# A nanobody against the C-terminal domain of ribosomal protein bL12

The starting design was a nanobody set against the helices and adjoining loops of a vertebrate protein containing the C-terminal domain of large ribosomal subunit protein bL12.

Target: MLNIPDMGMLQMAGASTRPAEGAAEADDEDVPLKLEKTHFTVRLTEIKGSDKVKLIKEVKACIPGINLVQAKKLVESLPQEIKANVVKEEAETLKASLEAAGGGVVVD

Starting nanobody: QVQLVESGGGLVQPRGSLRLSCAASGFTVSKALMSWYRQAPGKEREMVSTISPDGDEINYSDSVKGRFTISRDNAKNTVYLHMNSLKPEDTAVYYCNALKGNRDPWGQGTQVTVSS

Here is the predicted structure of the unmutated complex.
Amino acid sequence: MLNIPDMGMLQMAGASTRPAEGAAEADDEDVPLKLEKTHFTVRLTEIKGSDKVKLIKEVKACIPGINLVQAKKLVESLPQEIKANVVKEEAETLKASLEAAGGGVVVD
Amino acid sequence: QVQLVESGGGLVQPRGSLRLSCAASGFTVSKALMSWYRQAPGKEREMVSTISPDGDEINYSDSVKGRFTISRDNAKNTVYLHMNSLKPEDTAVYYCNALKGNRDPWGQGTQVTVSS
Repeated sequence: MLNIPDMGMLQMAGASTRPAEGAAEADDEDVPLKLEKTHFTVRLTEIKGSDKVKLIKEVKACIPGINLVQAKKLVESLPQEIKANVVKEEAETLKASLEAAGGGVVVD
Repeated sequence: QVQLVESGGGLVQPRGSLRLSCAASGFTVSKALMSWYRQAPGKEREMVSTISPDGDEINYSDSVKGRFTISRDNAKNTVYLHMNSLKPEDTAVYYCNALKGNRDPWGQGTQVTVSS
């Protein structure tokens, strides 16, 4: 009987609490270099492609409220932060779109 | 050969108007990001206005917004900068720039002088 179906919790009883399903994915790295970040910063670091206009338009699409003049200036003065404090899925989406447009991207 | 030739600069009185032209050869202006820049003596070159390749987006620097208008004539393969309400601080050499692919040619510039 497995029992404590909802209570397998609980060696961690006093300490920090992990998700109730037993935290399997964090079992070997209490606080290792593999600590899971929840929010990331996406930076454009270089121009890798042959079409700067494509990259400029993608940067404009990625940053709310900037115009084409600002996006061109940004691409011409790399490295630059594109977006900060975004969740992993959004960071990877931004990275993929900027890389498809010919940018070199770092997520940290 | 890709080339940009600016014209229409000159001496003008304050509050006057001028229209600059940028004639392109060797590429189609509607396929490039076209920009006007200017450089006053002793200052860094600054972007004045930009028009996107498809014409969907036109932007101006804050210093010229409301006074300058960029436009494009695809039949003549030419980009214009219509400058109104000119001020002495608009005095500069005005440059046309195109960005297509990774090529970004510049014109030789045209002098605009607004007398005081």

Residues are numbered sequentially along each chain, without an antibody numbering scheme. All structures and binding effects here, however plausible, were computed rather than measured.

The binder's CDR2 lay across target residues L68 and V69 and formed salt bridges with K57 and K60. CDR1 touched V53 and L68, CDR3 reached the stretch from G49 to V53, and the binder's S35, Y37 and N97 hydrogen-bonded to target K72. Each variant was made from the parent, the best design so far, and its mutations were kept only if predicted binding improved.

## CDR2 and the target's lysines

The first mutation was E to R at position 57. Binder E57 had formed a salt bridge with target K60, packed against K60 and L68, and hydrogen-bonded to the L68 backbone. The change was predicted to be detrimental to binding, and no reliable pose emerged. Reversing the charge probably turned attraction to K60 into repulsion.

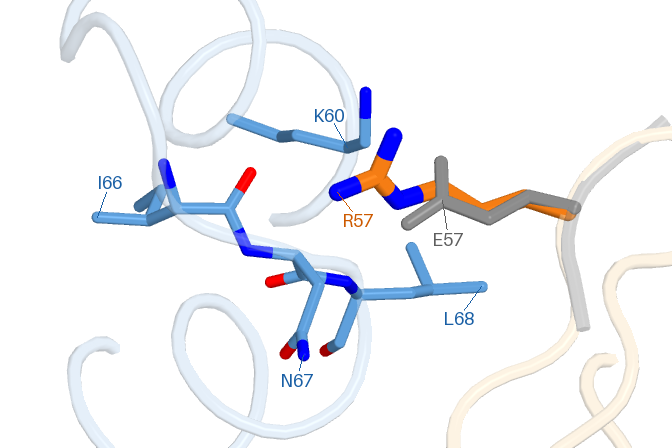
E to R at position 57, overlaid on the parent's pose near target K60 and L68, with the old side chain gray, the new one orange and target residues blue. The close-ups each come from a single predicted structure, whose polar contacts are dashed; the text counts only contacts that most of the models share.

The next variant combined T to D at position 50 with P to S at position 53. The threonine had rested on target V69 and the proline on V53. So edited, the binder was predicted to bind less strongly, and its placement was uncertain. A charge beside valine may have been costly, though neither mutation was tested alone.

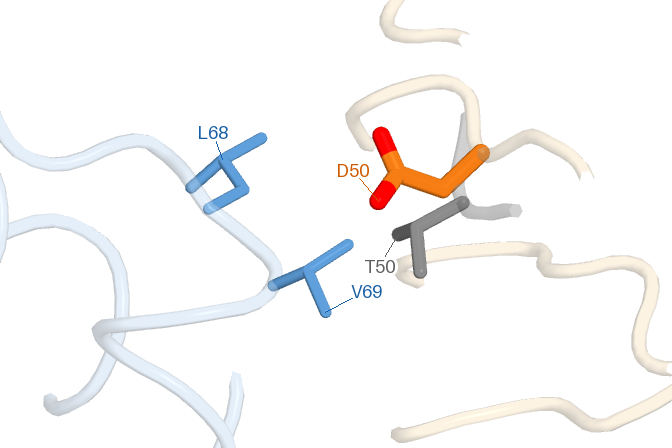
T to D at position 50, beside target L68 and V69.

S to R at position 35 was paired with L to I at position 99. The serine had hydrogen-bonded to target K72, and the leucine had packed against K52 and V53. The pair was expected to weaken binding and gave no dependable pose. Arginine near K72 could have been repelled, but the branched isoleucine may also have fitted poorly.

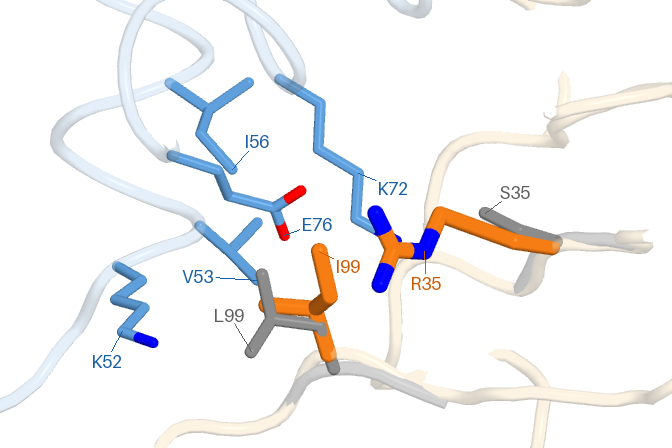
S to R at position 35 and L to I at position 99, overlaid on the parent's pose near target K52, V53 and K72.

D to Q at position 54 and E to D at position 57 altered the partners of target K57 and K60, respectively. Computationally, this variant bound unfavorably compared with the parent, and its contacts could not be assigned. One mutation removed a charge and the other shortened its reach, so either salt bridge may have suffered.

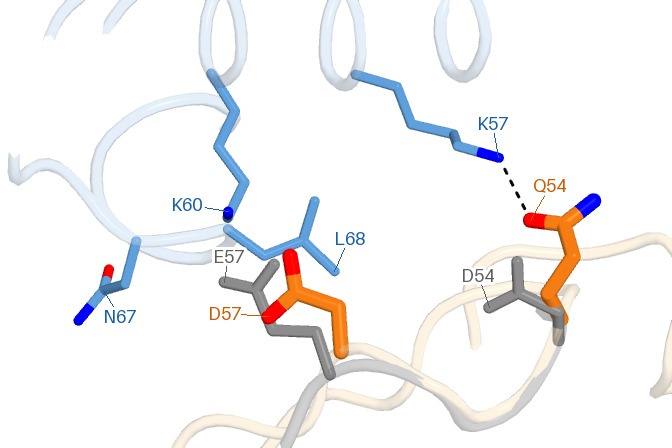
D to Q at position 54 and E to D at position 57, near target K57 and K60.

## The G49 loop and the helical face

N to L at position 102 replaced a residue that had hydrogen-bonded to the target backbone at G49, S50 and K52. It made predicted binding weaker and left the pose unresolved. Leucine has no side-chain amide, which was probably needed against this exposed backbone.

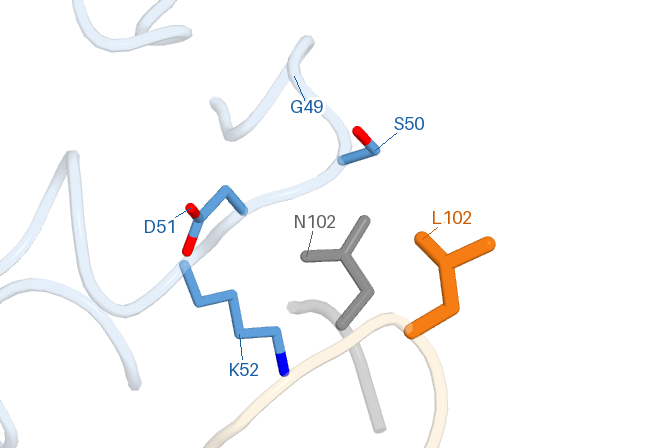
N to L at position 102, overlaid on the parent's pose beside target G49 to K52.

S to K at position 35 came with T to E at position 50, at the contacts with target K72 and V69, respectively. Relative to the parent, the pair was likely detrimental to modelled binding, with no convincing pose. Both variants with a long positive residue at 35 thus fared poorly, consistent with crowding or repulsion at K72, although each carried a second mutation.

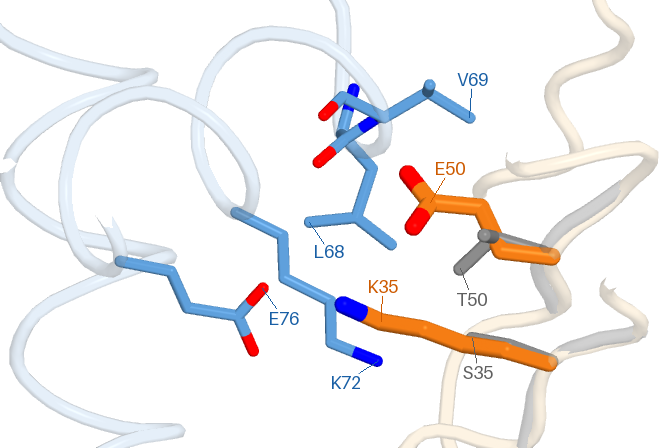
S to K at position 35 and T to E at position 50, overlaid on the parent's pose near target V69 and K72.

P to D at position 53 was combined with L to Q at position 99. Both old residues had touched target V53, and the leucine also K52. With these mutations the binder was predicted to bind more strongly, and it became the parent. Binder D53 formed a salt bridge with K57, while Q99 packed against K52, V53 and I56 and hydrogen-bonded to K72. Either gain may have outweighed the loss of binder E57's hydrogen bond to the L68 backbone.

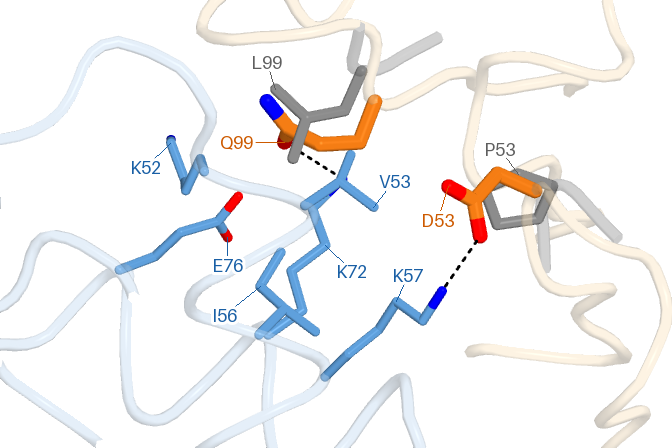
P to D at position 53 and L to Q at position 99, among target K52, V53, I56, K57 and K72.

L to A at position 33 shortened a CDR1 side chain that had packed against target I56 and L68. It was expected to weaken binding greatly, and no trustworthy pose was found. A methyl group probably left this hydrophobic patch poorly covered.

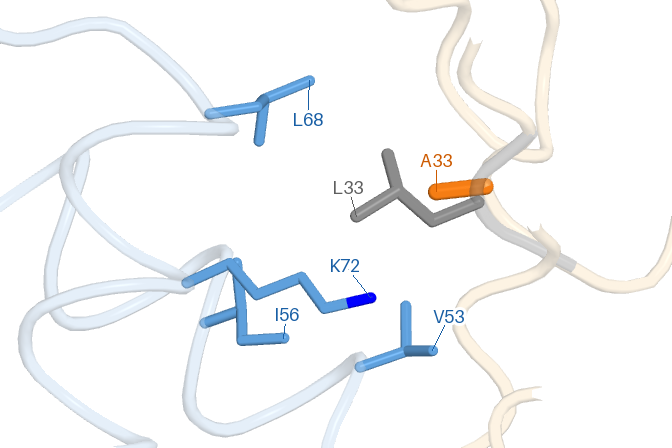
L to A at position 33, overlaid on the parent's pose near target I56 and L68.

N to P at position 102 was joined by D to V at position 104. The asparagine had bonded to the backbone of target G49 and K52, and the aspartate had lain near the like-charged E76. Computationally, the variant bound very unfavorably compared with the parent and lacked a settled pose. Proline, like leucine, could not supply those hydrogen bonds, though valine may have shared the blame.

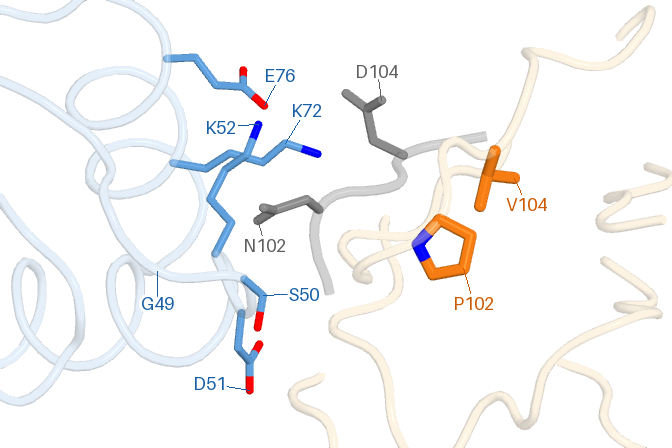
N to P at position 102 and D to V at position 104, overlaid on the parent's pose near target G49, K52 and E76.

## Around target L68 and V69

T to Q at position 50 lengthened a residue that had packed against target L68 and V69. It made predicted binding stronger and was carried forward. Glutamine kept that packing and hydrogen-bonded to the V69 backbone, suggesting that a longer, neutral side chain suited the site. Nearby, binder E57 regained its bond to L68, N59 packed on V69 and Q99 on K72, while N59 and N97 lost hydrogen bonds to L68 and K72, respectively.

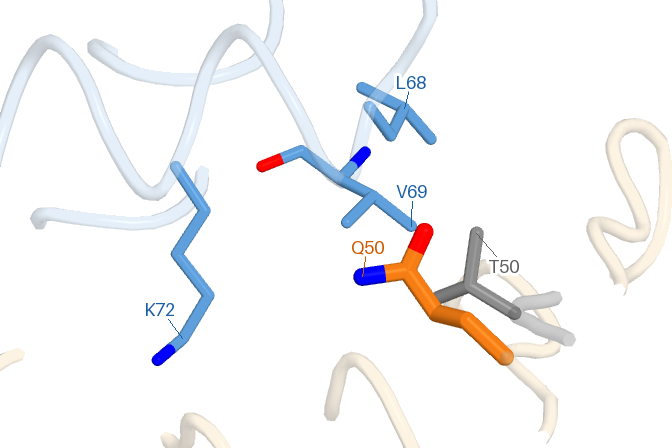
T to Q at position 50, beside target L68, V69 and K72.

S to D at position 52 changed a residue that had only grazed target L68. The mutation was predicted to be highly detrimental. Aspartate packed against L68 but gained no salt bridge, so the cost may have come from pressing an unpaired charge onto a hydrophobic surface.

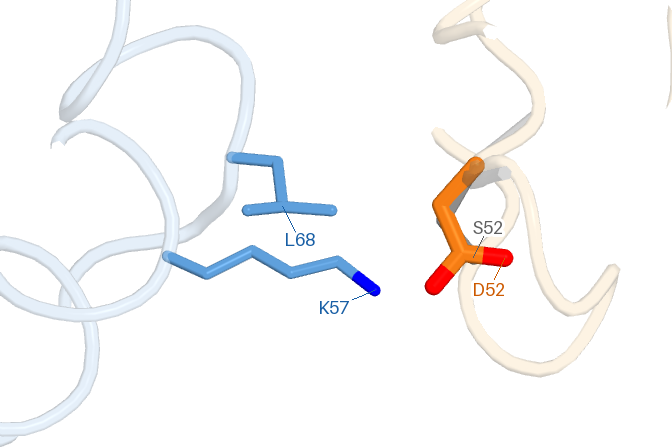
S to D at position 52, near target K57 and L68.

## CDR3 between target K52 and K72

Q to D at position 99 put a charge where glutamine had packed against target K52, V53 and K72. So edited, the binder was predicted to bind much less strongly. Aspartate formed salt bridges with both lysines, but lost V53 and lay near the negative E76. Despite some new contacts elsewhere, binder G101 and N102 lost hydrogen bonds to the K52 and G49 backbones. Repulsion and a disturbed loop probably outweighed the salt bridges.

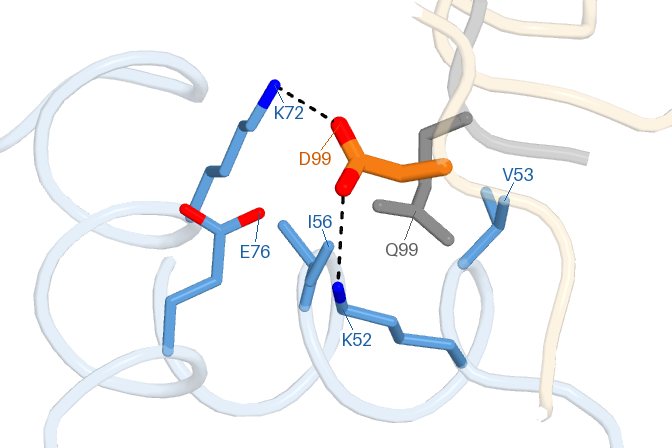
Q to D at position 99, among target K52, V53, K72 and E76.

G to H at position 101 added a side chain where the binder's backbone had hydrogen-bonded to that of target K52. It was expected to weaken binding sharply, and the pose became uncertain. The loop may have needed glycine's small size or flexibility.

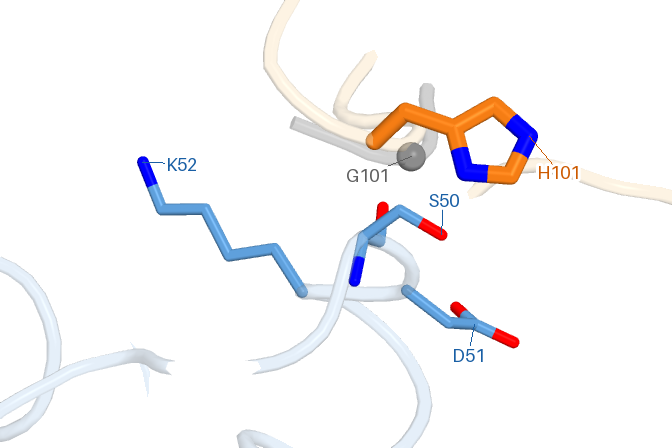
G to H at position 101, beside target S50, D51 and K52.

N to G at position 97 removed a side chain that by then scarcely reached target K72. Computationally, the variant bound far less favorably than the parent, without a credible pose. So slight a contact did not explain this; asparagine may have helped to shape CDR3.

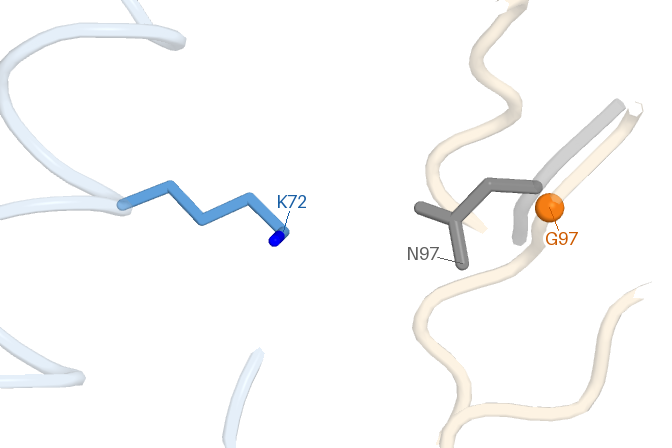
N to G at position 97, near target K72.

## The hydrophobic patch and its margins

L to I at position 33 accompanied Q to W at position 50. The leucine had covered target V53 and I56, and the glutamine had lain on L68 and V69, bonding to the V69 backbone. Together they made predicted binding much weaker, with no reliable placement. Tryptophan's bulk or isoleucine's branching may have spoiled the fit.

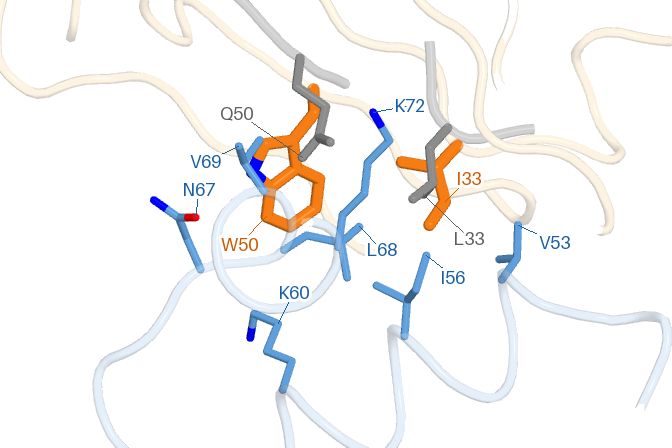
L to I at position 33 and Q to W at position 50, near target V53, I56, L68 and V69.

E to I at position 57 removed the salt bridge to target K60 and changed a residue that had also contacted N67 and L68. It was likely very detrimental to modelled binding, and the pose was indeterminate. Taken with the arginine and aspartate variants, this suggested a need for both negative charge and length.

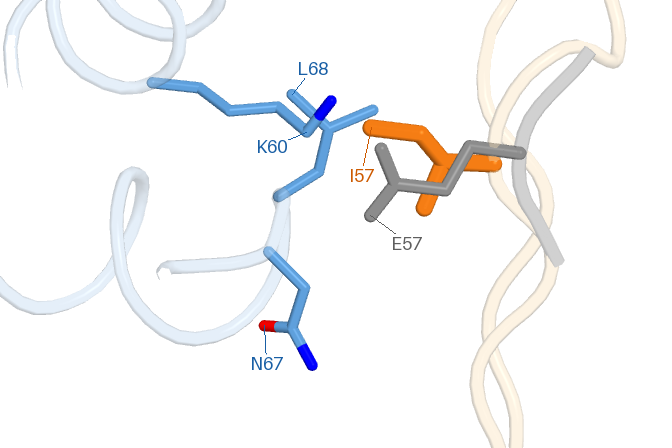
E to I at position 57, overlaid on the parent's pose near target K60, N67 and L68.

G to N at position 101 offered a smaller side chain than histidine at the backbone contact with target K52. With it, the binder was predicted to bind much less strongly and could not be placed with confidence. This again pointed to limited room, or a backbone shape that favored glycine.

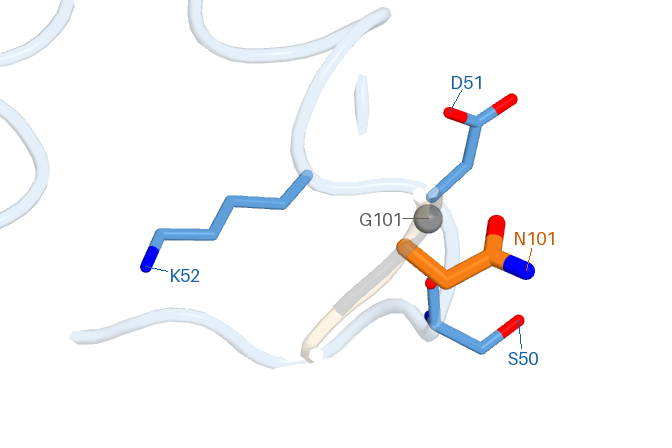
G to N at position 101, beside target S50, D51 and K52.

D to E at position 104 lengthened a residue that had formed a salt bridge with target K72 while lying near E76. It was expected to improve binding and was retained. Glutamate kept both relationships, and binder G101 lost its backbone bond to K52. The contacts did not explain the gain, though extra reach may have eased the pairing with K72.

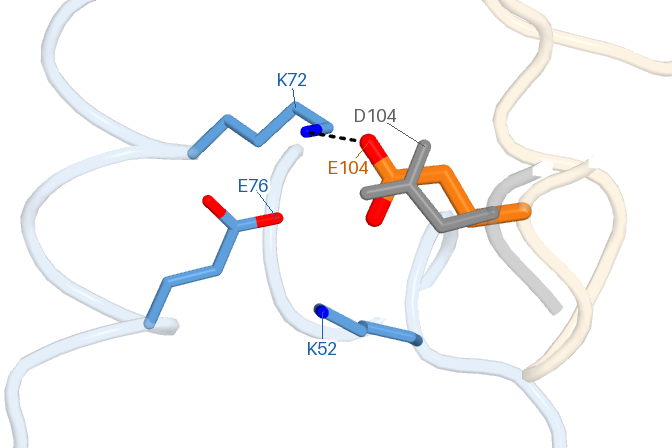
D to E at position 104, near target K52, K72 and E76.

## What the target favors

The best design carried Q50, D53, Q99 and E104. It had a confidently modelled interface and was predicted to bind far better than the starting nanobody.

Final nanobody: QVQLVESGGGLVQPRGSLRLSCAASGFTVSKALMSWYRQAPGKEREMVSQISDDGDEINYSDSVKGRFTISRDNAKNTVYLHMNSLKPEDTAVYYCNAQKGNREPWGQGTQVTVSS

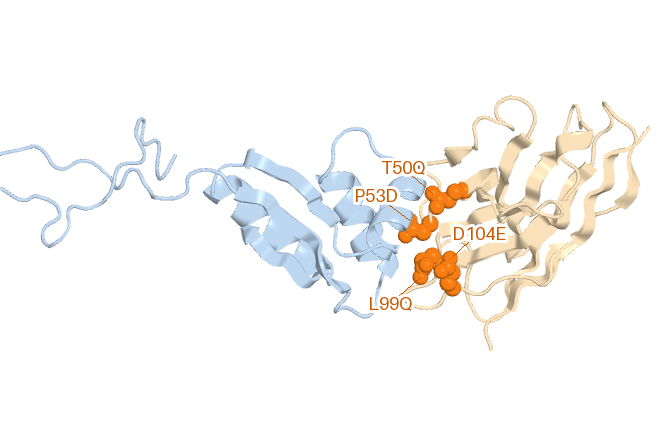
The final complex, with the target pale blue, the binder pale orange and side chains differing from the start as orange spheres.

The predictions favored a closely fitted hydrophobic patch bordered by acidic residues. Binder L33 covered target V53 and I56, while M47, Q50 and N59 gathered around V69. Neutral glutamine suited positions 50 and 99, although Q50's backbone hydrogen bond was absent from the final model. Binder D53 and D54 paired with target K57, E57 with K60, and E104 with K72. In CDR3, the predictions favored keeping N97, G101 and the N102 amide that bonded to the target's loop backbone.

They disfavored shrinking position 33, adding a side chain at 101, or losing the glutamate at 57. Less certainly, they argued against positive charge at 35 and acidic or very bulky residues at 50. Even on this lysine-rich face, aspartate was unfavorable at 52 and 99, so negative charge appeared useful only where it could reach a lysine without disturbing its neighbors.